The target was a YhcH/YjgK/YiaL family protein from Paenibacillus, with this sequence: MIWGDLEHWEEEKHAYHPALQKAIQYLIKTDLDNAEVGTYPIQGDDMYAMVQAPVTVIRAERKSEHHAKYIDVQYLIGGGEELQVVGRQSRGNRSVENELESKDYELYDEVAGENEITLTPGMFVVYFPNDLHRPVCGRLGGIKLKKVVIKINKSLLGL

The starting binder was a 122-residue nanobody, numbered here sequentially rather than by antibody convention: QVQLVESGGALVQPGGSLRLSCAASGFALRGYLVRWYRQAPGKEREWVATIGKTGRLIAYEDSVKGRFTISRDDARNTVYLQMNSLKPEDTAVYYCAKSLGGLGSLGGPGSWGQGTQVTVSS

Predicted starting complex, target first:
Amino acid sequence: MIWGDLEHWEEEKHAYHPALQKAIQYLIKTDLDNAEVGTYPIQGDDMYAMVQAPVTVIRAERKSEHHAKYIDVQYLIGGGEELQVVGRQSRGNRSVENELESKDYELYDEVAGENEITLTPGMFVVYFPNDLHRPVCGRLGGIKLKKVVIKINKSLLGL
Amino acid sequence: QVQLVESGGALVQPGGSLRLSCAASGFALRGYLVRWYRQAPGKEREWVATIGKTGRLIAYEDSVKGRFTISRDDARNTVYLQMNSLKPEDTAVYYCAKSLGGLGSLGGPGSWGQGTQVTVSS
């Protein structure tokens, strides 16, 4: 995974794959703050943005997930802090729901060696297919957020 | 009353310069990302420039790079767009928009201001 902040993009951008750079440029130029909840194309089915207005829950109420086809670029627009609980699928964690073929996700309850990261507005995180994550968490829950998830077909990165 | 007000638009000749202002009132602009957009008659609103919440992120649309400069003065609660070497195709109404802060503005329609008219004509 990659944890970044738009404020540092000009200094760090050349360390990112061109497909990731395209996604971050979309965050830079698009008025996501005023965008309605919905799905917006960037590059056909290979790259699109999902604008969301979710409510945080405590981490115990959120299952961990990963994707097989798409990379996530998750960007926090506003509303408060978002806790994301991260792990690695390669640790032999036991799946509790597998919809990878139909919906591009797989769910886990228990994940060994999880870590917490705190996103503030303007931060983003990149999740590769083997990055397990529990998004939209909060210390107490009940915080309304606005965020965008950019989905990037991993084939654009040669994966 | 919380608002952003665009100003500084005028009629200018090609090659001229203008400085637009995006002034915040009723709240501190410090810590907000600000974007400039423009809309010509009969066209969709298009992105022009972005300045990050601390001023470290600065980005421009390709056709304005090297001619336009975005800056912020948080002590004056204002973001500026300095426009040099103006061309007829820069003619538009210019709007600024800030990033979200709190929950009160989530999920609503865009809160665009009146904008400021820039006309580049001989």
């Amino acid at each position: 995974m990659i944890w970044g902040d738009l404020e540092h993009w000009e200094e760090e951008k050349h360390a990112y794959h061109p497909a990731l750079q395209k996604a971050i440029q979309y965050l830079i130029k698009t008025d996501l703050d005023n965008a309605e909840v919905g799905t917006y194309p960037i590059q056909g089915d290979d790259m699109y943005a999902m604008v969301q207005a979710p409510v945080t829950v405590i981490r115990a109420e959120r299952k961990s997930e990963h994707h097989a086809k798409y990379i996530d670029v998750q960007y926090l627009i506003g509303g408060g802090e978002e806790l994301q609980v991260v792990g690695r699928q390669s640790r032999g964690n036991r799946s509790v729901e597998n919809e990878l073929e139909s919906k591009d996700y797989e769910l886990y309850d228990e994940v060994a060696g999880e870590n917490e990261i705190t996103l503030t507005p303007g931060m983003f995180v990149v999740y590769f297919p083997n990055d397990l994550h529990r998004p939209v968490c909060g210390r107490l829950g009940g915080i309304k957020l606005k965020k965008v998830v950019i989905k990037i077909n991993k084939s654009l990165l040669g994966l | 009353q919380v608002q952003l007000v665009e100003s500084g638009g005028a009629l200018v000749q090609p090659g001229g310069s203008l400085r637009l202002s995006c002034a915040a009132s009723g709240f501190a602009l410090r810590g907000y990302l600000v974007r400039w957009y423009r809309q010509a008659p009969g066209k969709e609103r298009e992105w022009v420039a972005t300045i990050g919440k601390t001023g470290r992120l600065i980005a421009y649309e390709d056709s304005v790079k090297g001619r336009f400069t975005i800056s912020r003065d948080d002590a004056r609660n204002t973001v500026y767009l300095q426009m040099n070497s103006l061309k007829p195709e820069d003619t538009a109404v210019y709007y600024c928009a800030k990033s979200l802060g709190g929950l009160g503005s989530l999920g609503g329609p865009g809160s665009w201001g009146q904008g400021t008219q820039v006309t580049v004509s001989s």

The site comprised target residues Asp5 to Glu11, a helix end and loop from Leu27 to Asn34, and strands and loops around Gly79, Pro121 and Lys144. All structures were modelled, and effects on binding were predicted by scoring those models, with nothing measured.

Round 1 tested L57I+G107W. Binder Leu57, in CDR2, lay against target Leu6, Glu7 and Ile28, while Gly107, in CDR3, grazed target Lys146. The pair was computed to be strongly unfavorable and was dropped. No reliable pose emerged; either isoleucine's branching or tryptophan's bulk may have spoiled the fit.

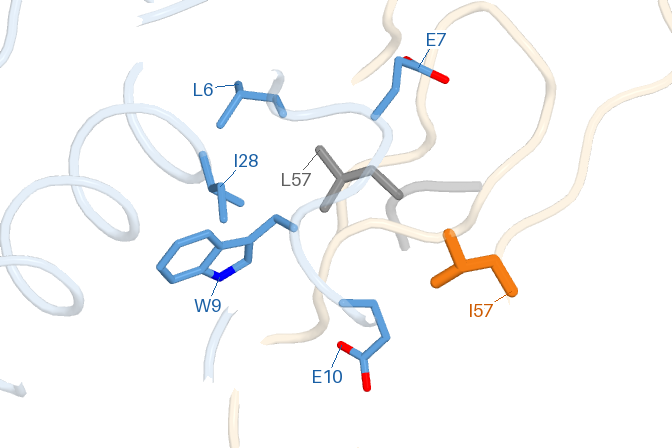
L57I is shown with the old side chain gray, the new one orange, and target Leu6, Glu7, Trp9, Glu10 and Ile28 blue. Here and below, any dashes link polar atoms that lie close in one sampled model; a bond that most other predictions lack is treated as absent in the text.

Round 2, L57R+G101L, replaced the same leucine and CDR3 Gly101, which brushed target Gly79. The variant was far inferior by the score, so the start remained the running best. The binder could not be placed confidently, perhaps because of charge near hydrophobic residues or crowding in CDR3.

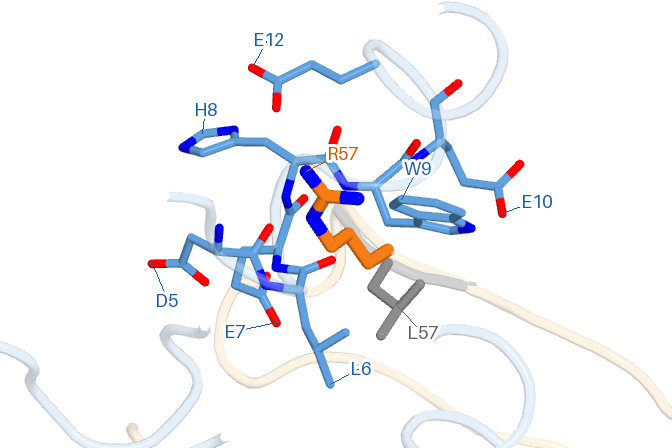
L57R is overlaid on the earlier pose, beside target Asp5 to Glu10 and Glu12.

Round 3 made the single replacement S105D, at a CDR3 serine with no persistent target contact. It was predicted to stabilize the complex and gave the new running best. Aspartate made no persistent contact either, leaving the gain unexplained.

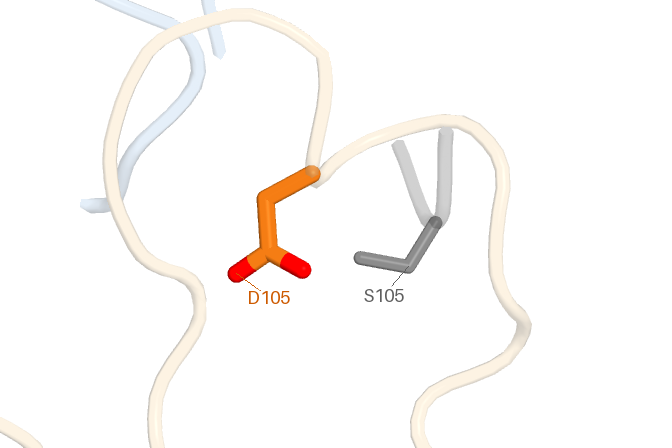
S105D is shown with the old binder overlaid on the new pose and no target residue near enough to draw.

In round 4, R35M+S99K, binder Arg35 of CDR1 had hydrogen-bonded to the backbone of target Leu27 and Ile28 and formed a salt bridge with Asp33, which CDR3 Ser99 grazed. Severe destabilization was predicted, and neither replacement was kept. The pose became uncertain. Methionine cannot reproduce arginine's polar bonds, a plausible cause, although the lysine may have contributed.

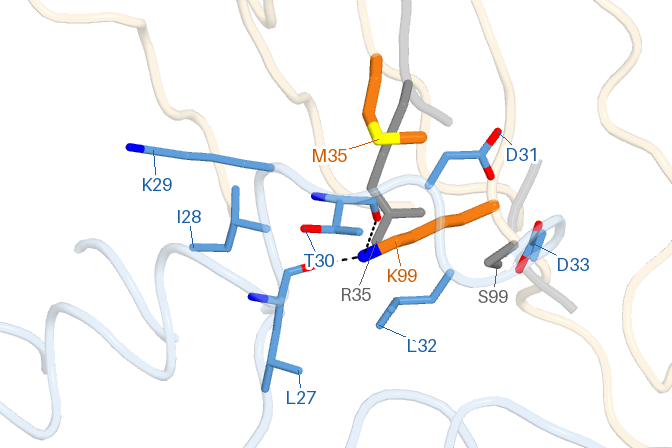
R35M+S99K is shown beside target Leu27 to Asp33.

Round 5 examined T54G in CDR2, where Thr54 hydrogen-bonded to target Glu7 through both backbone and side chain. The replacement was computed to be about neutral, and the running best stood. Glycine retained the backbone bond, while binder Gly55, Asp105 and Trp112 gained bonds to target Glu7, Gly79 and Asp31, respectively, possibly offsetting the lost hydroxyl.

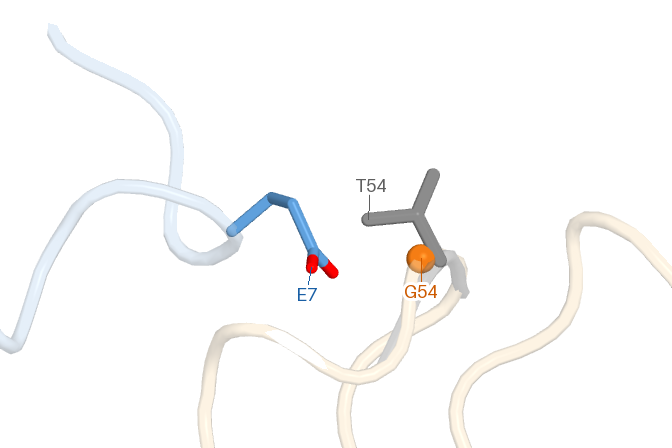
T54G is shown beside target Glu7.

Round 6, I58F+S99T, altered light contacts: CDR2 Ile58 with target Glu10, and binder Ser99 with target Asp33. By the score the variant was markedly inferior, and it was discarded. Phe58 still only skimmed Glu10, whereas Thr99 pressed against Asp33. Crowding there was possible, but the contacts gave no clear explanation.

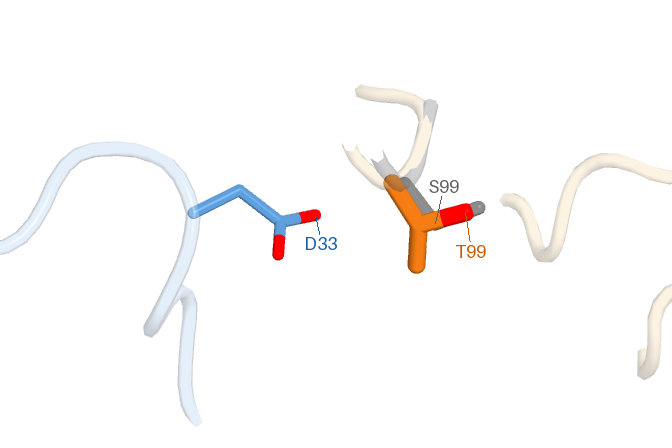
S99T is shown beside target Asp33.

Round 7 introduced L57N+L100Y. Binder Leu57 rested on target Leu6, Trp9 and Ile28; CDR3 Leu100 lay against target Asp33, Ile77 and Lys146, its backbone bonded to Asp33. The pair was predicted to destabilize the complex greatly and was set aside. No dependable pose remained. Asparagine probably suited the hydrophobic patch poorly, and tyrosine may have been too large.

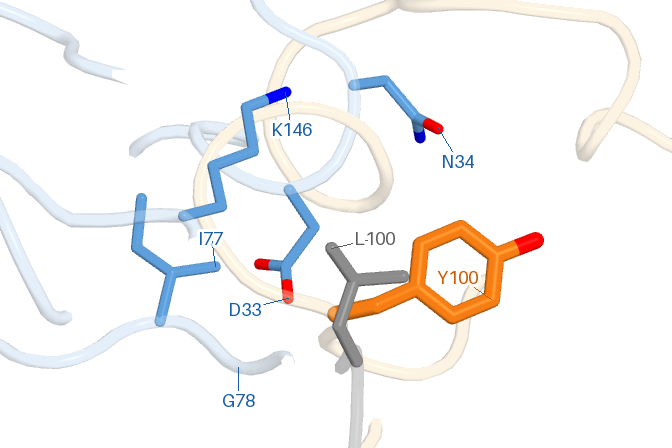
L100Y is overlaid on the earlier pose, near target Asp33, Ile77 and Lys146.

Round 8, S99D+L103H, changed CDR3 residues Ser99, beside target Asp33, and Leu103, then resting on target Ile143. It was computed to be highly unfavorable and was not retained. The binder adopted a different pose, with Asp99 salt-bridged to target Arg62 and His103 against target His67 and Tyr105. Repulsion from target Asp33 may have disfavored the original arrangement.

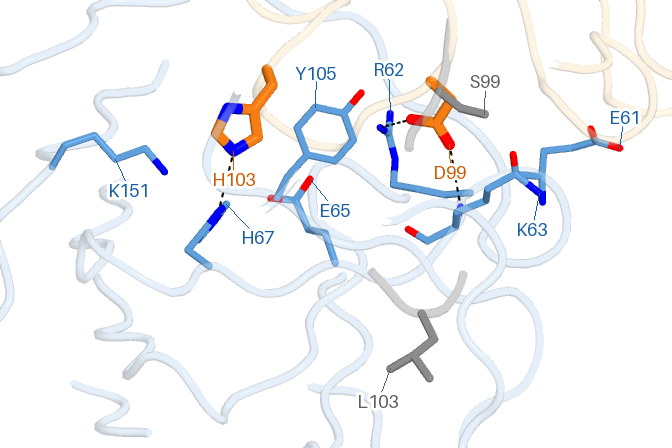
S99D+L103H is shown near target Arg62, His67 and Tyr105, with the old binder overlaid on the new pose.

Round 9 combined T54K+L103R, replacing the threonine bonded to target Glu7 and the leucine against target Ile143. Superior by the score, this variant became the running best. Lys54 kept the backbone bond and packing with Glu7, while Arg103 only brushed target Gly79, Gly80 and Ile143. Backbone bonds appeared from binder Gly55 and Leu57 to Glu7, and from binder Asp105 to Gly79, although binder Lys53 lost its packing on Glu7. These bonds may have supplied the gain, but neither replacement could be credited alone.

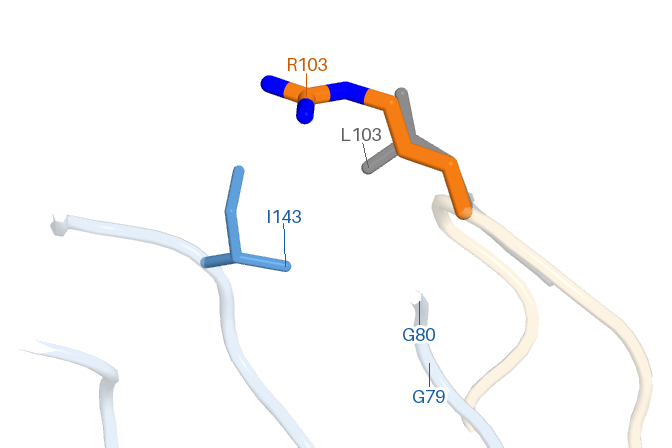
L103R is shown beside target Gly79, Gly80 and Ile143.

In round 10, G101A+S111D, CDR3 Gly101 had shared a backbone hydrogen bond with target Gly79, and binder Ser111 had grazed target Asn34. A large destabilization was predicted, leaving the running best unchanged. Ala101 made no steady contact, Asp111 stayed peripheral, and binder Arg35 lost its packing on target Ile28. The loop may need glycine's conformational freedom, though the added charge could also have mattered.

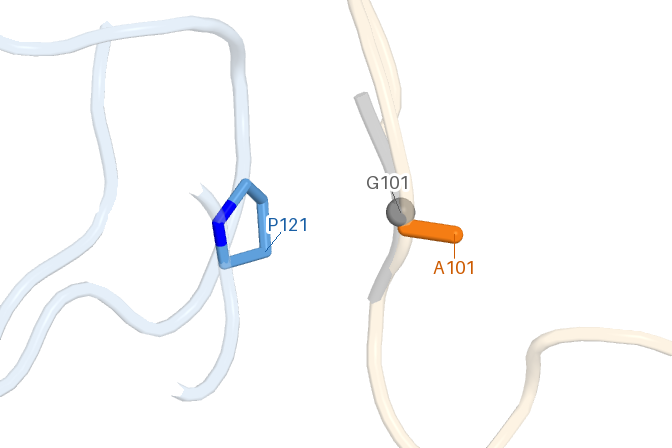
G101A is shown with target Pro121.

Round 11 tested G52N+L57P in CDR2. Gly52 lightly touched target Glu7, while Leu57 bonded to Glu7 through its backbone and nestled among target Leu6, Trp9 and Ile28. The pair was computed to be very unfavorable and was rejected. The model gave no trustworthy pose. Proline lacks an amide hydrogen and leucine's reach, so it may have disrupted both bonding and packing; asparagine may also have crowded the loop.

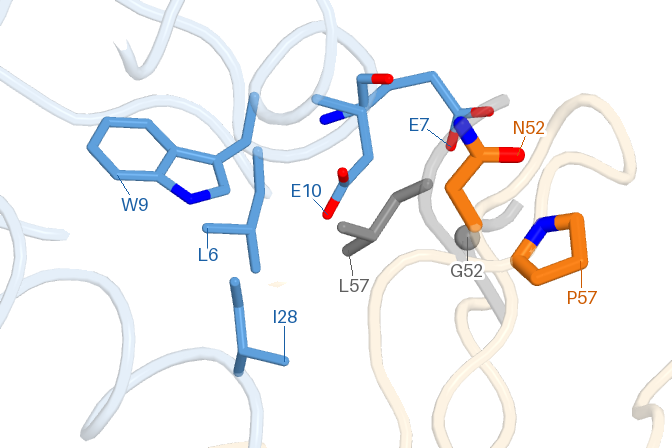
G52N+L57P is overlaid on the earlier pose, near target Leu6, Glu7, Trp9 and Ile28.

Round 12, K54T+R103S, replaced the binder lysine lying against target Glu7 and the arginine skimming target Gly79, Gly80 and Ile143. It was predicted to stabilize the complex and was carried forward. Thr54 regained its side-chain bond to Glu7, Ser103 brushed the two glycines, and binder Arg35 lost a bond to the backbone of target Thr30. Because this design differed from that of round 3 only by L103S, serine accounted for the net gain, perhaps by letting CDR3 settle against Gly79.

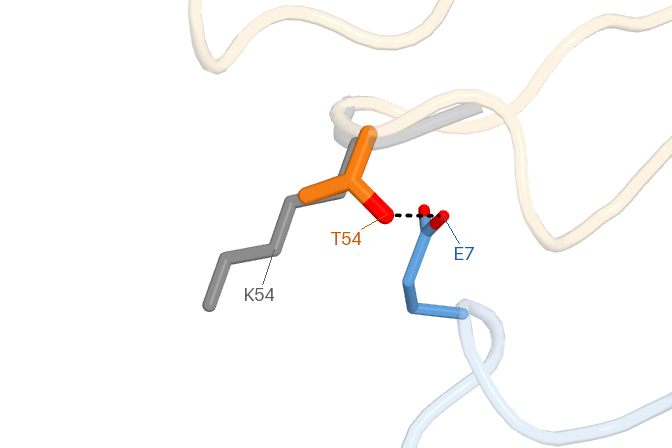
K54T is shown beside target Glu7.

Round 13 made S99R+G102N in CDR3, where Ser99 grazed target Asp33 and Gly102 grazed target Gly79, Gly80 and Pro121. The result was far inferior by the score and was dropped. Arg99 packed against Asp33, but binder Gly104 and Asp105 lost their backbone bonds to Gly79, as did binder Gly55 to target Glu7. The larger side chains may have displaced the loops.

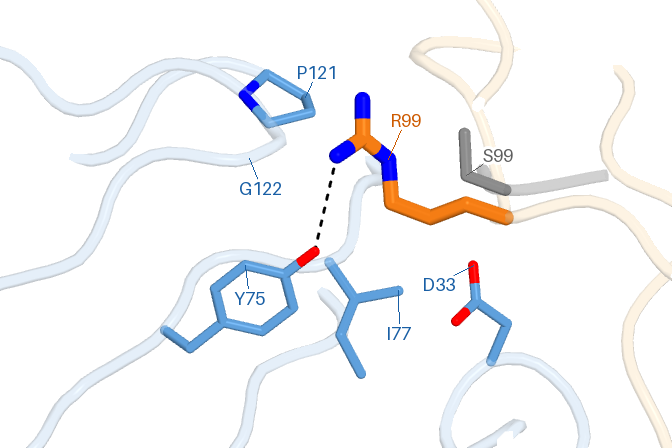
S99R is shown near target Asp33, Tyr75, Ile77 and Pro121.

In round 14, T54R+R56K, both original CDR2 residues bonded to target Glu7, and Arg56 also packed and hydrogen-bonded with target His8. Predicted stability was essentially unchanged, so the running best stayed. Lys56 lost contact with His8, but Arg54 formed a bond to it, suggesting compensation between neighbors.

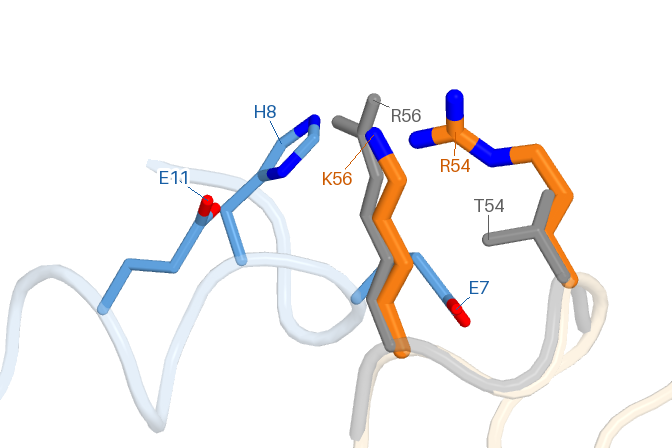
T54R+R56K is shown beside target Glu7, His8 and Glu11.

Round 15 examined K53I+L100S. CDR2 Lys53 formed a salt bridge with target Asp5 and hydrogen bonds with Glu7 and the Pro121 backbone; binder Leu100 lay against target Asp33 and Ile77. The pair was computed to be strongly unfavorable and was discarded. Ile53 held only Glu7, while Ser100 gained a side-chain bond to Asp33 and still touched Ile77. That bond apparently could not repay the loss of charge, hydrophobic bulk or both.

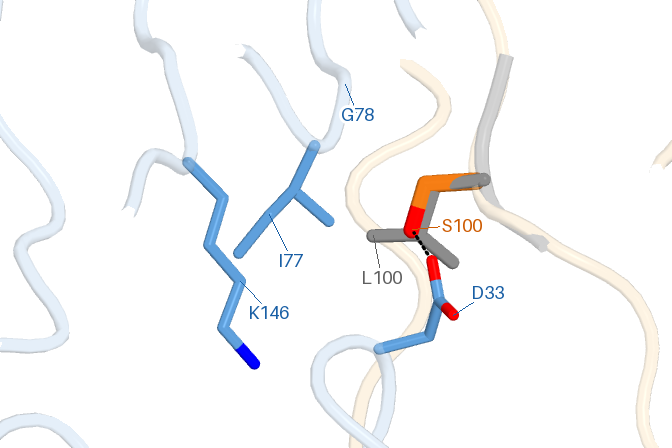
L100S is shown beside target Asp33, Ile77, Gly78 and Lys146.

Round 16, K53P+D105R, replaced the same lysine and binder Asp105, whose backbone bonded to target Gly79. It was predicted to destabilize the complex, though less severely than the preceding pair, and was not kept. Pro53 retained only packing on target Glu7, Arg105 had no steady contact, and binder Gly104 lost its bond to Gly79. Loosening of either loop could have been responsible.

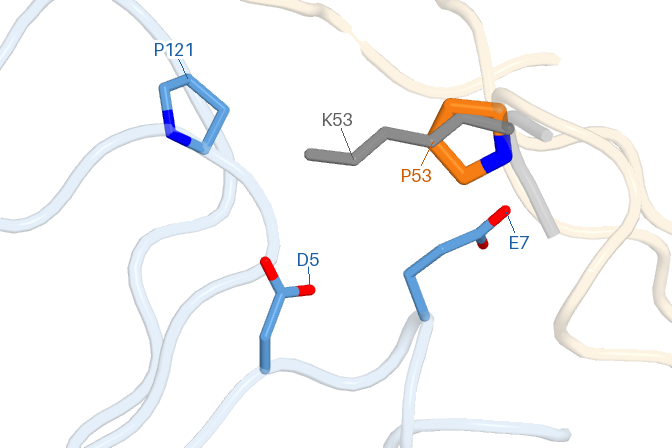
K53P is shown beside target Asp5, Glu7 and Pro121.

The best design overall was that of round 12, carrying L103S+S105D. It was far superior to the start by the score, and its interface was modelled with confidence.

Its sequence was: QVQLVESGGALVQPGGSLRLSCAASGFALRGYLVRWYRQAPGKEREWVATIGKTGRLIAYEDSVKGRFTISRDDARNTVYLQMNSLKPEDTAVYYCAKSLGGSGDLGGPGSWGQGTQVTVSS

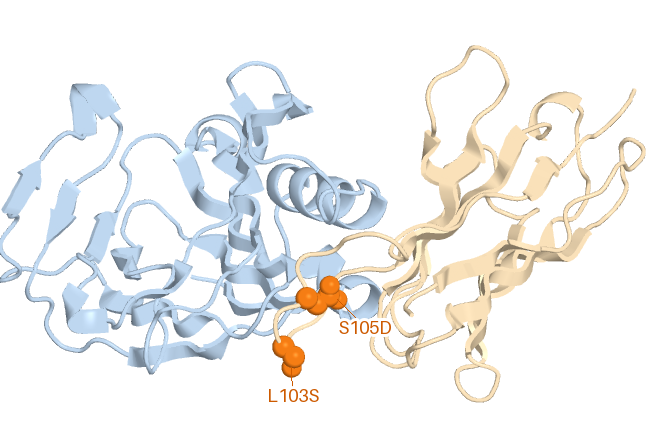
The final complex is shown with the target pale blue, the binder pale orange, and the L103S+S105D side chains as orange spheres.

For this target, the predictions favored leucine at binder position 57, against target Leu6, Trp9 and Ile28, and at 100, against target Ile77. They also favored basic side chains at binder positions 35 and 53, where arginine and lysine paired with target Asp33 and Asp5 while bonding to nearby backbone. These preferences were inferred from paired replacements. Binder Tyr37, Trp47, Thr50 and Trp112, never varied, covered the target between Ile28 and Asp31.

Much of the remaining interface relied on the binder's backbone, with CDR2 meeting target Glu7 and CDR3 meeting target Gly79. Binder position 54 tolerated varied side chains, whereas the preferred CDR3 had glycine at 101, a small serine at 103 and aspartate at 105. The predictions argued against disturbing Leu57, enlarging Ser99 or adding side chains at binder glycines 101, 102 and 107, although none of these changes was tested alone.